Tuning a minibinder against a YahF/FdrA-like protein

Our target was a YahF/FdrA-like protein from Enterobacteriaceae, possibly a single domain of it. The site combined two helical stretches with a beta strand, offering hydrophobic side chains interspersed with polar ones. All the structures and binding effects here came from computation, so please take none of them as an experimental observation.

The target sequence: MSIRIVVKKNTYFDSVSLMSISTRANKLDGVEQAFVAMATEMNKGVLKNLGLLTPELEEAKSGDLMIVIKGASEAANDQTLVAIEDLFTHKEQGGSMKRAMPRLPVRRSMFLTATWR

The starting binder, 86 residues long: QNHSNGRISRRVRRLIRRLIRRLERFRRDGSAKDEAEDLLYEINYEAPHHSQVRDMPAIGMPLLQSGSPKSISVLINAALKVLRDN

The binder's third helix supplied most of the starting interface. Its Ile59, Pro62 and Leu63 gathered around the target's strand residue Phe35, while its Pro57 and Met61 lay against target Met19. Tyr41 and Asn44, from the binder's second helix, also met that methionine, and Val74, from the fourth, rested on target Val46, Asn49 and Leu50. Each design was made from the best one so far and compared with it. I'll call that the reference, beginning with the starting binder.

Design 1. Given proline 62 to asparagine, the model expected greatly diminished binding. In the binder's third helix, Pro62 had lain against target Ser22 and Phe35. Asn62 kept only Phe35, and binder Gln52 also parted from target Met42. A polar amide with no hydrogen bond to the target was plausibly a poor trade for the ring.

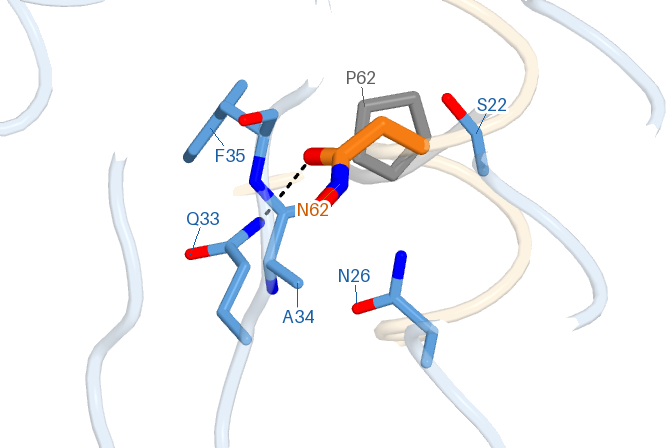
Proline 62 to asparagine, with the old side chain gray, the new one orange, and target residues, including Ser22 and Phe35, blue. Throughout, dashed lines are the polar contacts of just the one model drawn; the description keeps to bonds found in a majority of the models.

Design 2. If aspartate 38 to serine and lysine 70 to isoleucine were made together, binding would, by prediction, be severely compromised. Binder Asp38, in the second helix, had formed a salt bridge with target Arg107, and Lys70, in the fourth, had grazed target Asn49 and Leu50. Neither replacement held a lasting contact, and the binder moved, breaking the hydrogen bond from its Asp55 to target Thr40. The lost charge pair was a suspect, but was never tested alone.

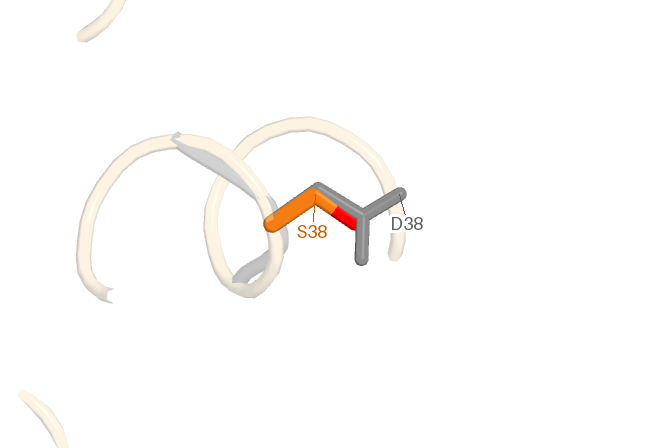
Aspartate 38 to serine, with the old binder superimposed on the new pose and no target residue near enough to draw.

Design 3. The alanine 58 to phenylalanine mutation sharply reduced predicted affinity. Binder Ala58 had sat in the third helix against target Ser15. With phenylalanine there, the model could not place the binder reliably, so no trustworthy contacts were available to explain the drop.

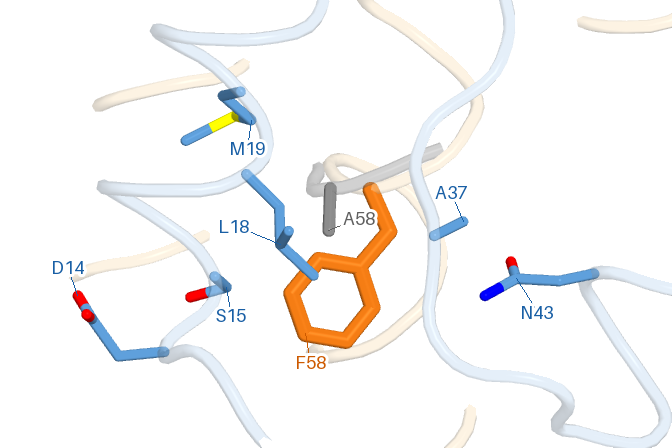
Alanine 58 to phenylalanine, with target residues including Ser15, Leu18, Met19 and Asn43.

Design 4. The variant with proline 57 to leucine and valine 74 to threonine was predicted to bind much worse. Binder Leu57 still met target Met19, as the proline had. In the fourth helix, however, Thr74 kept target Val46 while losing Asn49 and Leu50. Threonine swaps a methyl of valine for a hydroxyl, which may have suited this largely greasy patch poorly, though either mutation could have contributed.

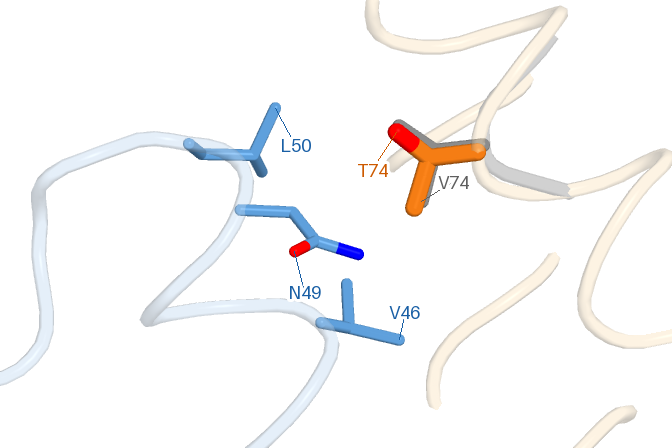
Valine 74 to threonine, beside target Val46, Asn49 and Leu50.

Design 5. Given proline 48 to leucine and proline 62 to isoleucine, the model expected diminished binding. Binder position 48, in a loop, had no stable contact before or after, and Ile62 touched target Ser22 and Phe35 just as proline had. But the binder resettled, losing hydrogen bonds from its Asn44 to target Ser15 and its Asp55 to target Thr40. Prolines constrain the backbone, so either replacement might have acted at a distance.

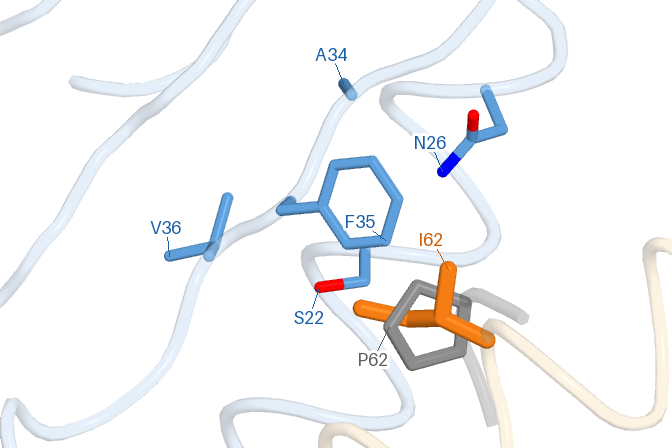
Proline 62 to isoleucine, with target residues including Ser22, Ala34 and Phe35.

Design 6. If proline 62 to asparagine were paired with alanine 78 to leucine, modelled binding would be essentially untouched. In a shifted pose, binder Asn62 kept target Phe35 and formed hydrogen bonds to target Ser22 and the backbone of Val36. In the fourth helix, Leu78 rested on target Met42, which alanine had only brushed. Since asparagine alone had fared so badly, the leucine apparently compensated, perhaps by favoring a pose that satisfied the amide. The reference did not change.

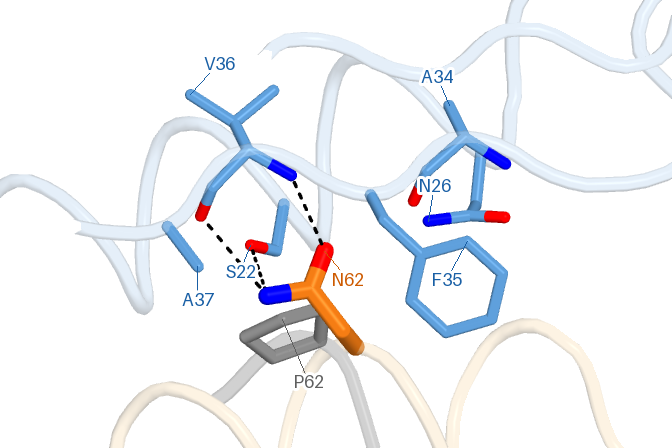
Proline 62 to asparagine, with target residues including Ser22, Phe35 and Val36.

Design 7. The mutations glutamate 24 to arginine and proline 57 to alanine enhanced predicted affinity, and both were carried forward in a new reference. Binder position 24, in the first helix, made no persistent contact either way, and Ala57 met target Met19 as proline had, although the pose moved. Those contacts did not explain the gain. Alanine may have relaxed the third helix, or the charge reversal may have helped indirectly.

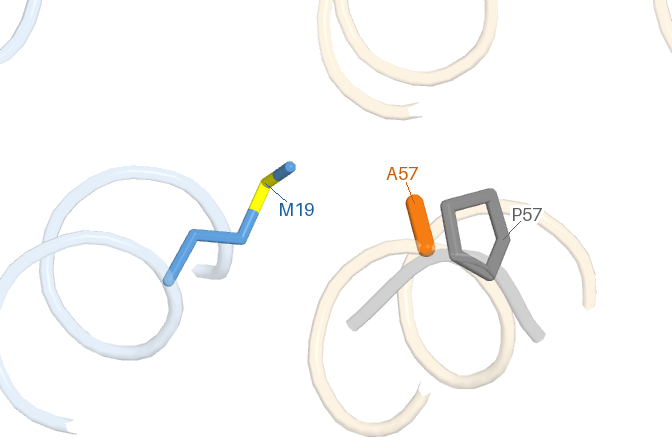
Proline 57 to alanine, next to target Met19.

Design 8. The variant with glutamate 46 to tyrosine and aspartate 55 to leucine bound worse than the new reference in the model. Binder Asp55, in the third helix, had hydrogen-bonded to target Thr40 while nestling against Thr40, Met42 and Asn43. Leucine, whose side chain cannot form that bond, merely leaned on the threonine. In the second helix, Tyr46 gained a glancing touch on target Arg107, seemingly too little to offset the loss.

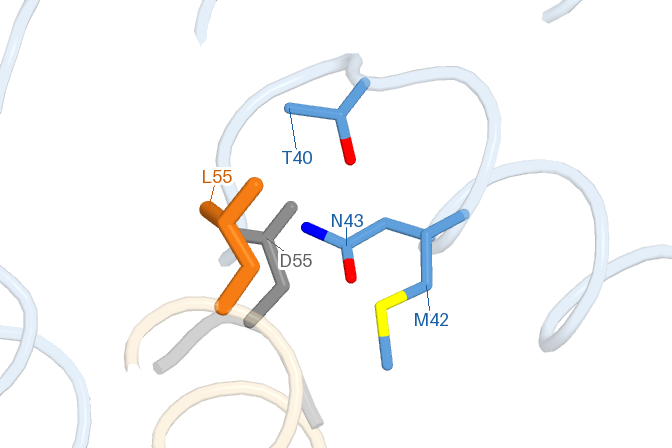
Aspartate 55 to leucine, beside target Thr40, Met42 and Asn43.

Design 9. Given aspartate 55 to glutamine and leucine 63 to asparagine, the model expected far weaker binding. Binder Gln55 touched target Met38 and Thr40, but lacked the aspartate's hydrogen bond. Further along the third helix, Leu63 had spanned target Phe35 and Val46, whereas Asn63 reached only the phenylalanine. A polar anchor and hydrophobic cover went together, so their costs could not be separated.

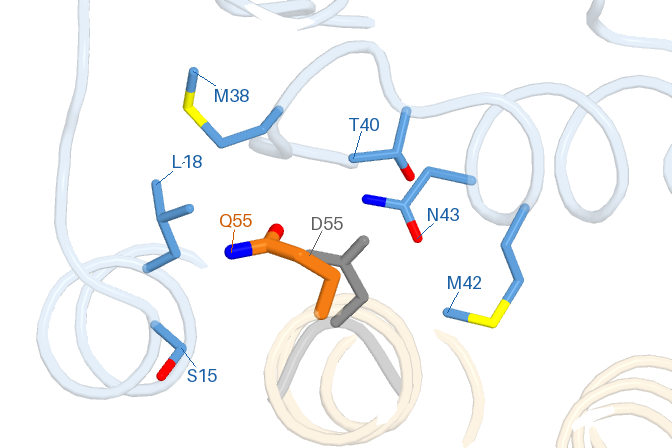
Aspartate 55 to glutamine, with target residues including Met38, Thr40 and Met42.

Design 10. If leucine 63 to arginine were made, binding would be badly compromised, according to the model. Binder Leu63 had covered target Phe35 and Val46, and with arginine no dependable arrangement of the complex emerged. The likely reading, consistent with the asparagine result, was that this nonpolar surface disfavored polar and charged partners.

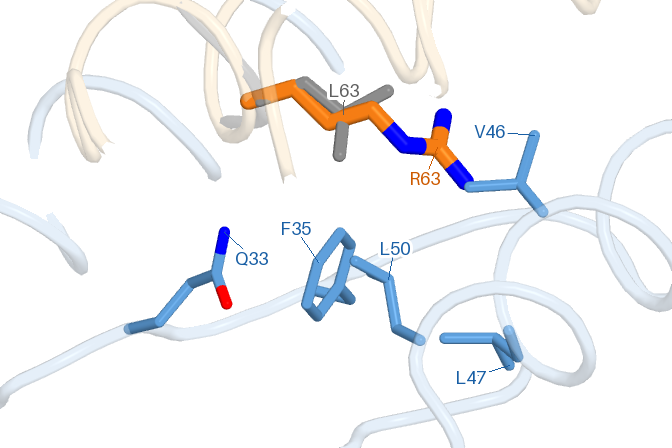
Leucine 63 to arginine, with the variant superimposed on the earlier pose near target Phe35, Val46 and Leu50.

Design 11. The isoleucine 59 to phenylalanine mutation reduced computed affinity. In the middle of the binder's third helix, Ile59 had contacted target Phe35, Asn43 and Val46. The ring kept these and added target Ala37 and Leu47. Yet the binder shifted: its Leu63 and Val74 both left target Val46, and its Ala57 left target Met19. The larger residue seemed to win contacts at its neighbors' expense.

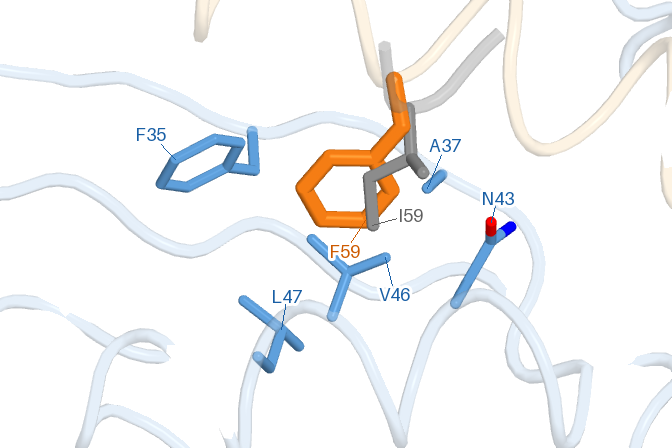
Isoleucine 59 to phenylalanine, among target Phe35, Ala37, Asn43, Val46 and Leu47.

Design 12. The leucine 40 to threonine variant was predicted to bind far worse. Both residues, in the binder's second helix, only skimmed target Met19, so direct contact explained little. The pose changed, and binder Ala57 came away from that methionine. Perhaps leucine had braced the binder's own helices in a way the smaller, more polar threonine could not.

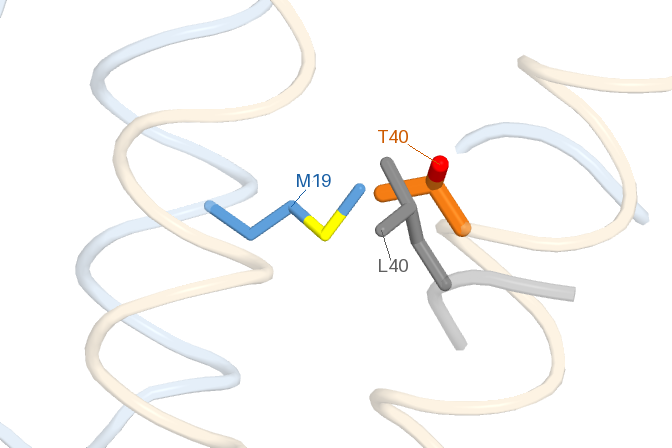
Leucine 40 to threonine, near target Met19.

Design 13. Given leucine 39 to glutamine and valine 74 to tyrosine, the model expected a steep decline in binding. Binder Tyr74 retained target Asn49 but lost the valine's hydrophobic partners, target Val46 and Leu50, suggesting that the ring fitted poorly. Position 39, in the second helix, had no regular contact with the target in either form, though glutamine could have unsettled the binder's fold.

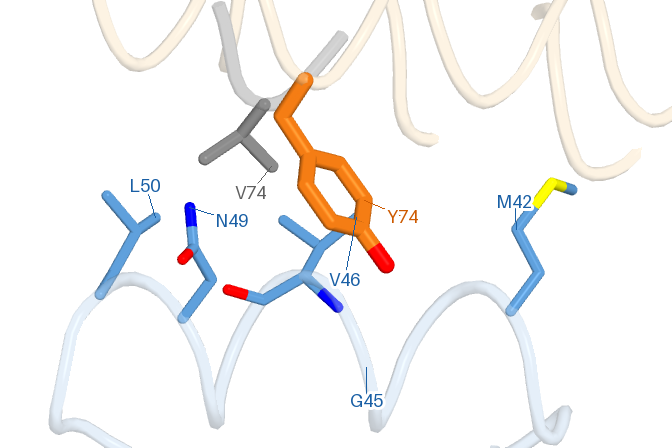
Valine 74 to tyrosine, with target residues including Val46, Asn49 and Leu50.

Design 14. If tyrosine 41 to glutamine were made, predicted binding would suffer. From the binder's second helix, Tyr41 had pressed against target Met19. Glutamine scarcely reached it, and as the binder moved, its Ala57 lost that methionine too. Aromatic rings pair well with methionine's sulfur-containing side chain, and a flexible amide was probably an inadequate substitute.

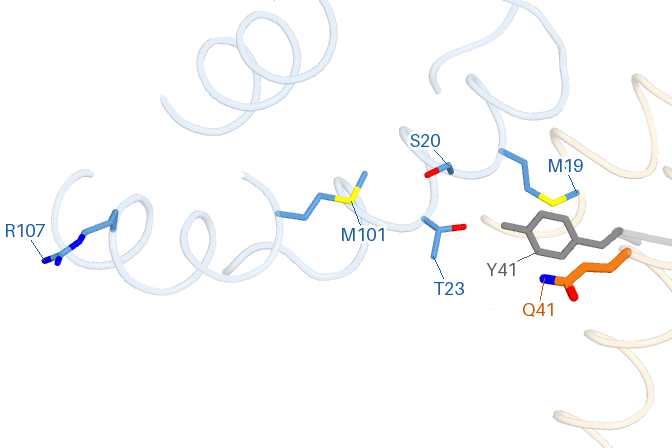
Tyrosine 41 to glutamine, with target residues including Met19, Ser20 and Thr23.

Design 15. The glutamine 65 to arginine mutation greatly lowered modelled affinity. Late in the third helix, the reference's Gln65 had lightly touched target Thr23 and Asn26, while arginine brushed target Asn26 and Lys27. The binder repositioned, gaining backbone hydrogen bonds but giving up packing against target Ser15, Met42 and Val46. Repulsion between the arginine and the target's lysine was one possible cause.

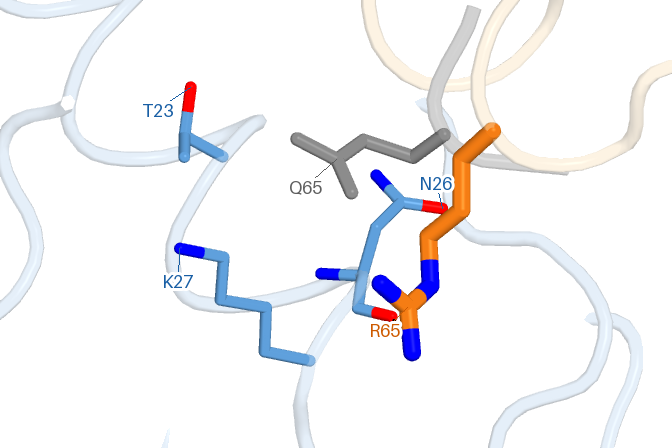
Glutamine 65 to arginine, beside target Thr23, Asn26 and Lys27.

Design 16. The proline 62 to serine variant was predicted to bind better, and it became the reference. With the pose adjusted, binder Ser62 preserved the proline's contact with target Phe35, and hydrogen-bonded to target Ser22 and the backbone of Ala34. A hydroxyl can both donate and accept hydrogen bonds, and this small one apparently linked the target's helix and strand more comfortably than the bulkier asparagine had.

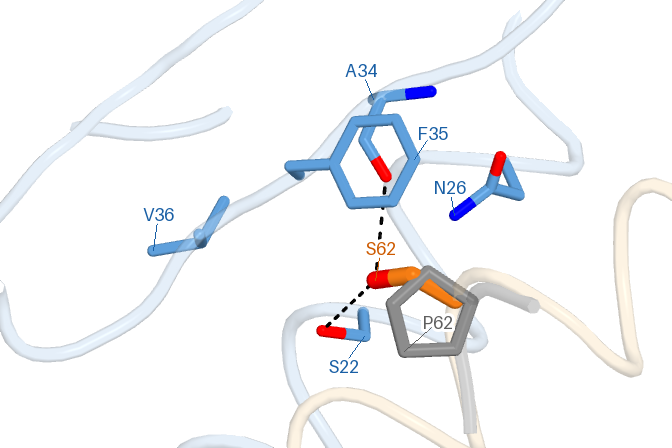
Proline 62 to serine, with target residues including Ser22, Ala34 and Phe35.

Design 17. Given asparagine 44 to histidine and serine 62 to asparagine, the model expected much poorer binding. In the binder's second helix, His44 kept the hydrogen bond to target Ser15 and the contact with Met19, and also reached target Val16. Binder Asn62 still bonded to target Ser22 but switched backbone partners from Ala34 to Val36, while binder Ile59 lost target Ala37. Crowding was conceivable, but such modest changes did not account for so large a fall.

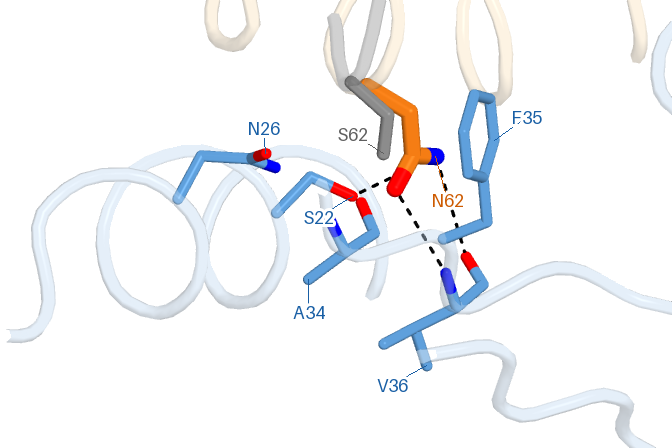
Serine 62 to asparagine, with target residues including Ser22, Ala34 and Val36.

Design 18. If glutamine 1 to serine were made, computed binding would stay about the same. Neither residue, in the loop at the binder's amino terminus, engaged the target steadily. A contact appeared elsewhere, between binder Tyr45 and target Met101, without evident benefit, and the mutation was not kept.

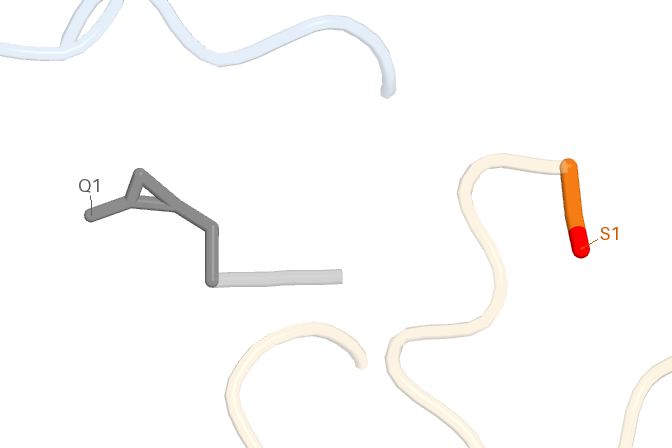
Glutamine 1 to serine, with the old binder overlaid on the new pose and no target residue within drawing range.

Design 19. The alanine 58 to tyrosine mutation was roughly neutral for predicted affinity, and the reference stood. Where binder Ala58 had met only target Ser15, tyrosine also reached target Leu18, Met19, Ala37 and Asn43, hydrogen-bonding to Asn43 and the backbone of Met38. Binder Ile59, meanwhile, lost target Ala37. Those hydrogen bonds may explain why tyrosine was tolerated when phenylalanine was not, although the two were tried on different references.

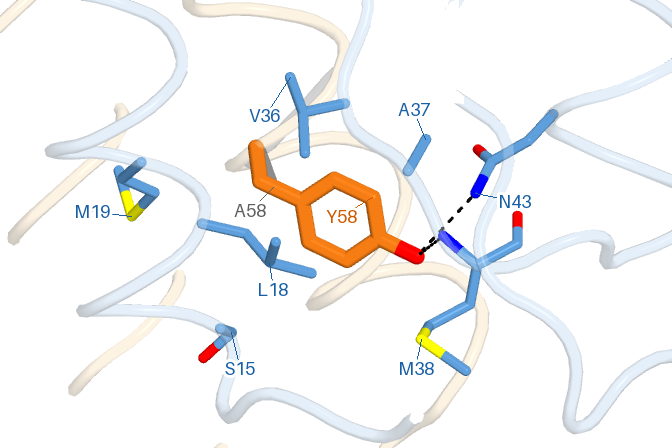
Alanine 58 to tyrosine, with target residues including Ser15, Met38 and Asn43.

The best overall was design 16, carrying glutamate 24 to arginine, proline 57 to alanine and proline 62 to serine. It was predicted to bind far better than the starting binder, with a confidently modelled interface.

Its sequence: QNHSNGRISRRVRRLIRRLIRRLRRFRRDGSAKDEAEDLLYEINYEAPHHSQVRDMAAIGMSLLQSGSPKSISVLINAALKVLRDN

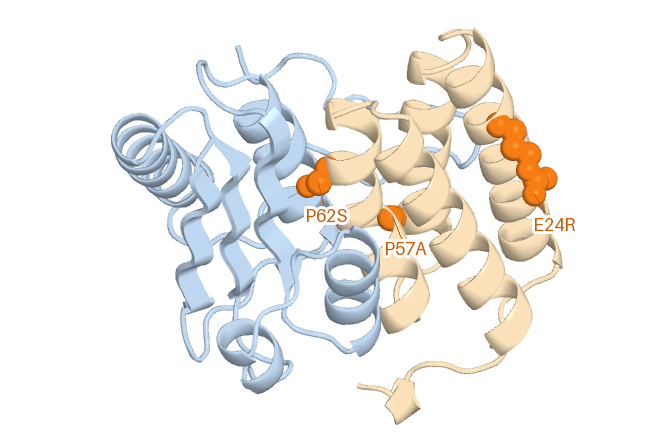
The whole final complex, with the target pale blue, the binder pale orange, and side chains that differ from the start as orange spheres.

So what did this target want? The predictions favored a third helix presenting aliphatic side chains, Ile59 and Leu63, to target Phe35 and Val46, with the binder's compact Val74 alongside. Around target Met19 they favored the binder's aromatic Tyr41, with Leu40 nearby and Ala57 and Met61 in contact, though the alanine's benefit was never separated from that of Arg24.

Among polar contacts, the clearest predicted gain came from a small hydroxyl at binder position 62, joining target Ser22 to the strand backbone. The best design also retained hydrogen bonds from its Asp55 to target Thr40, its Asn44 to target Ser15, and its Ser66 and Ser71 to target Gln33.

On the binder, the predictions argued against arginine at 63 or 65, phenylalanine at 58 or 59, and smaller polar residues at 40 or 41. Less directly, through paired mutations, they discouraged replacing Asp38, Asp55 or Val74. Above all, they favored side chains that fitted without displacing their neighbors, since extra contacts alone were no guarantee of better predicted binding.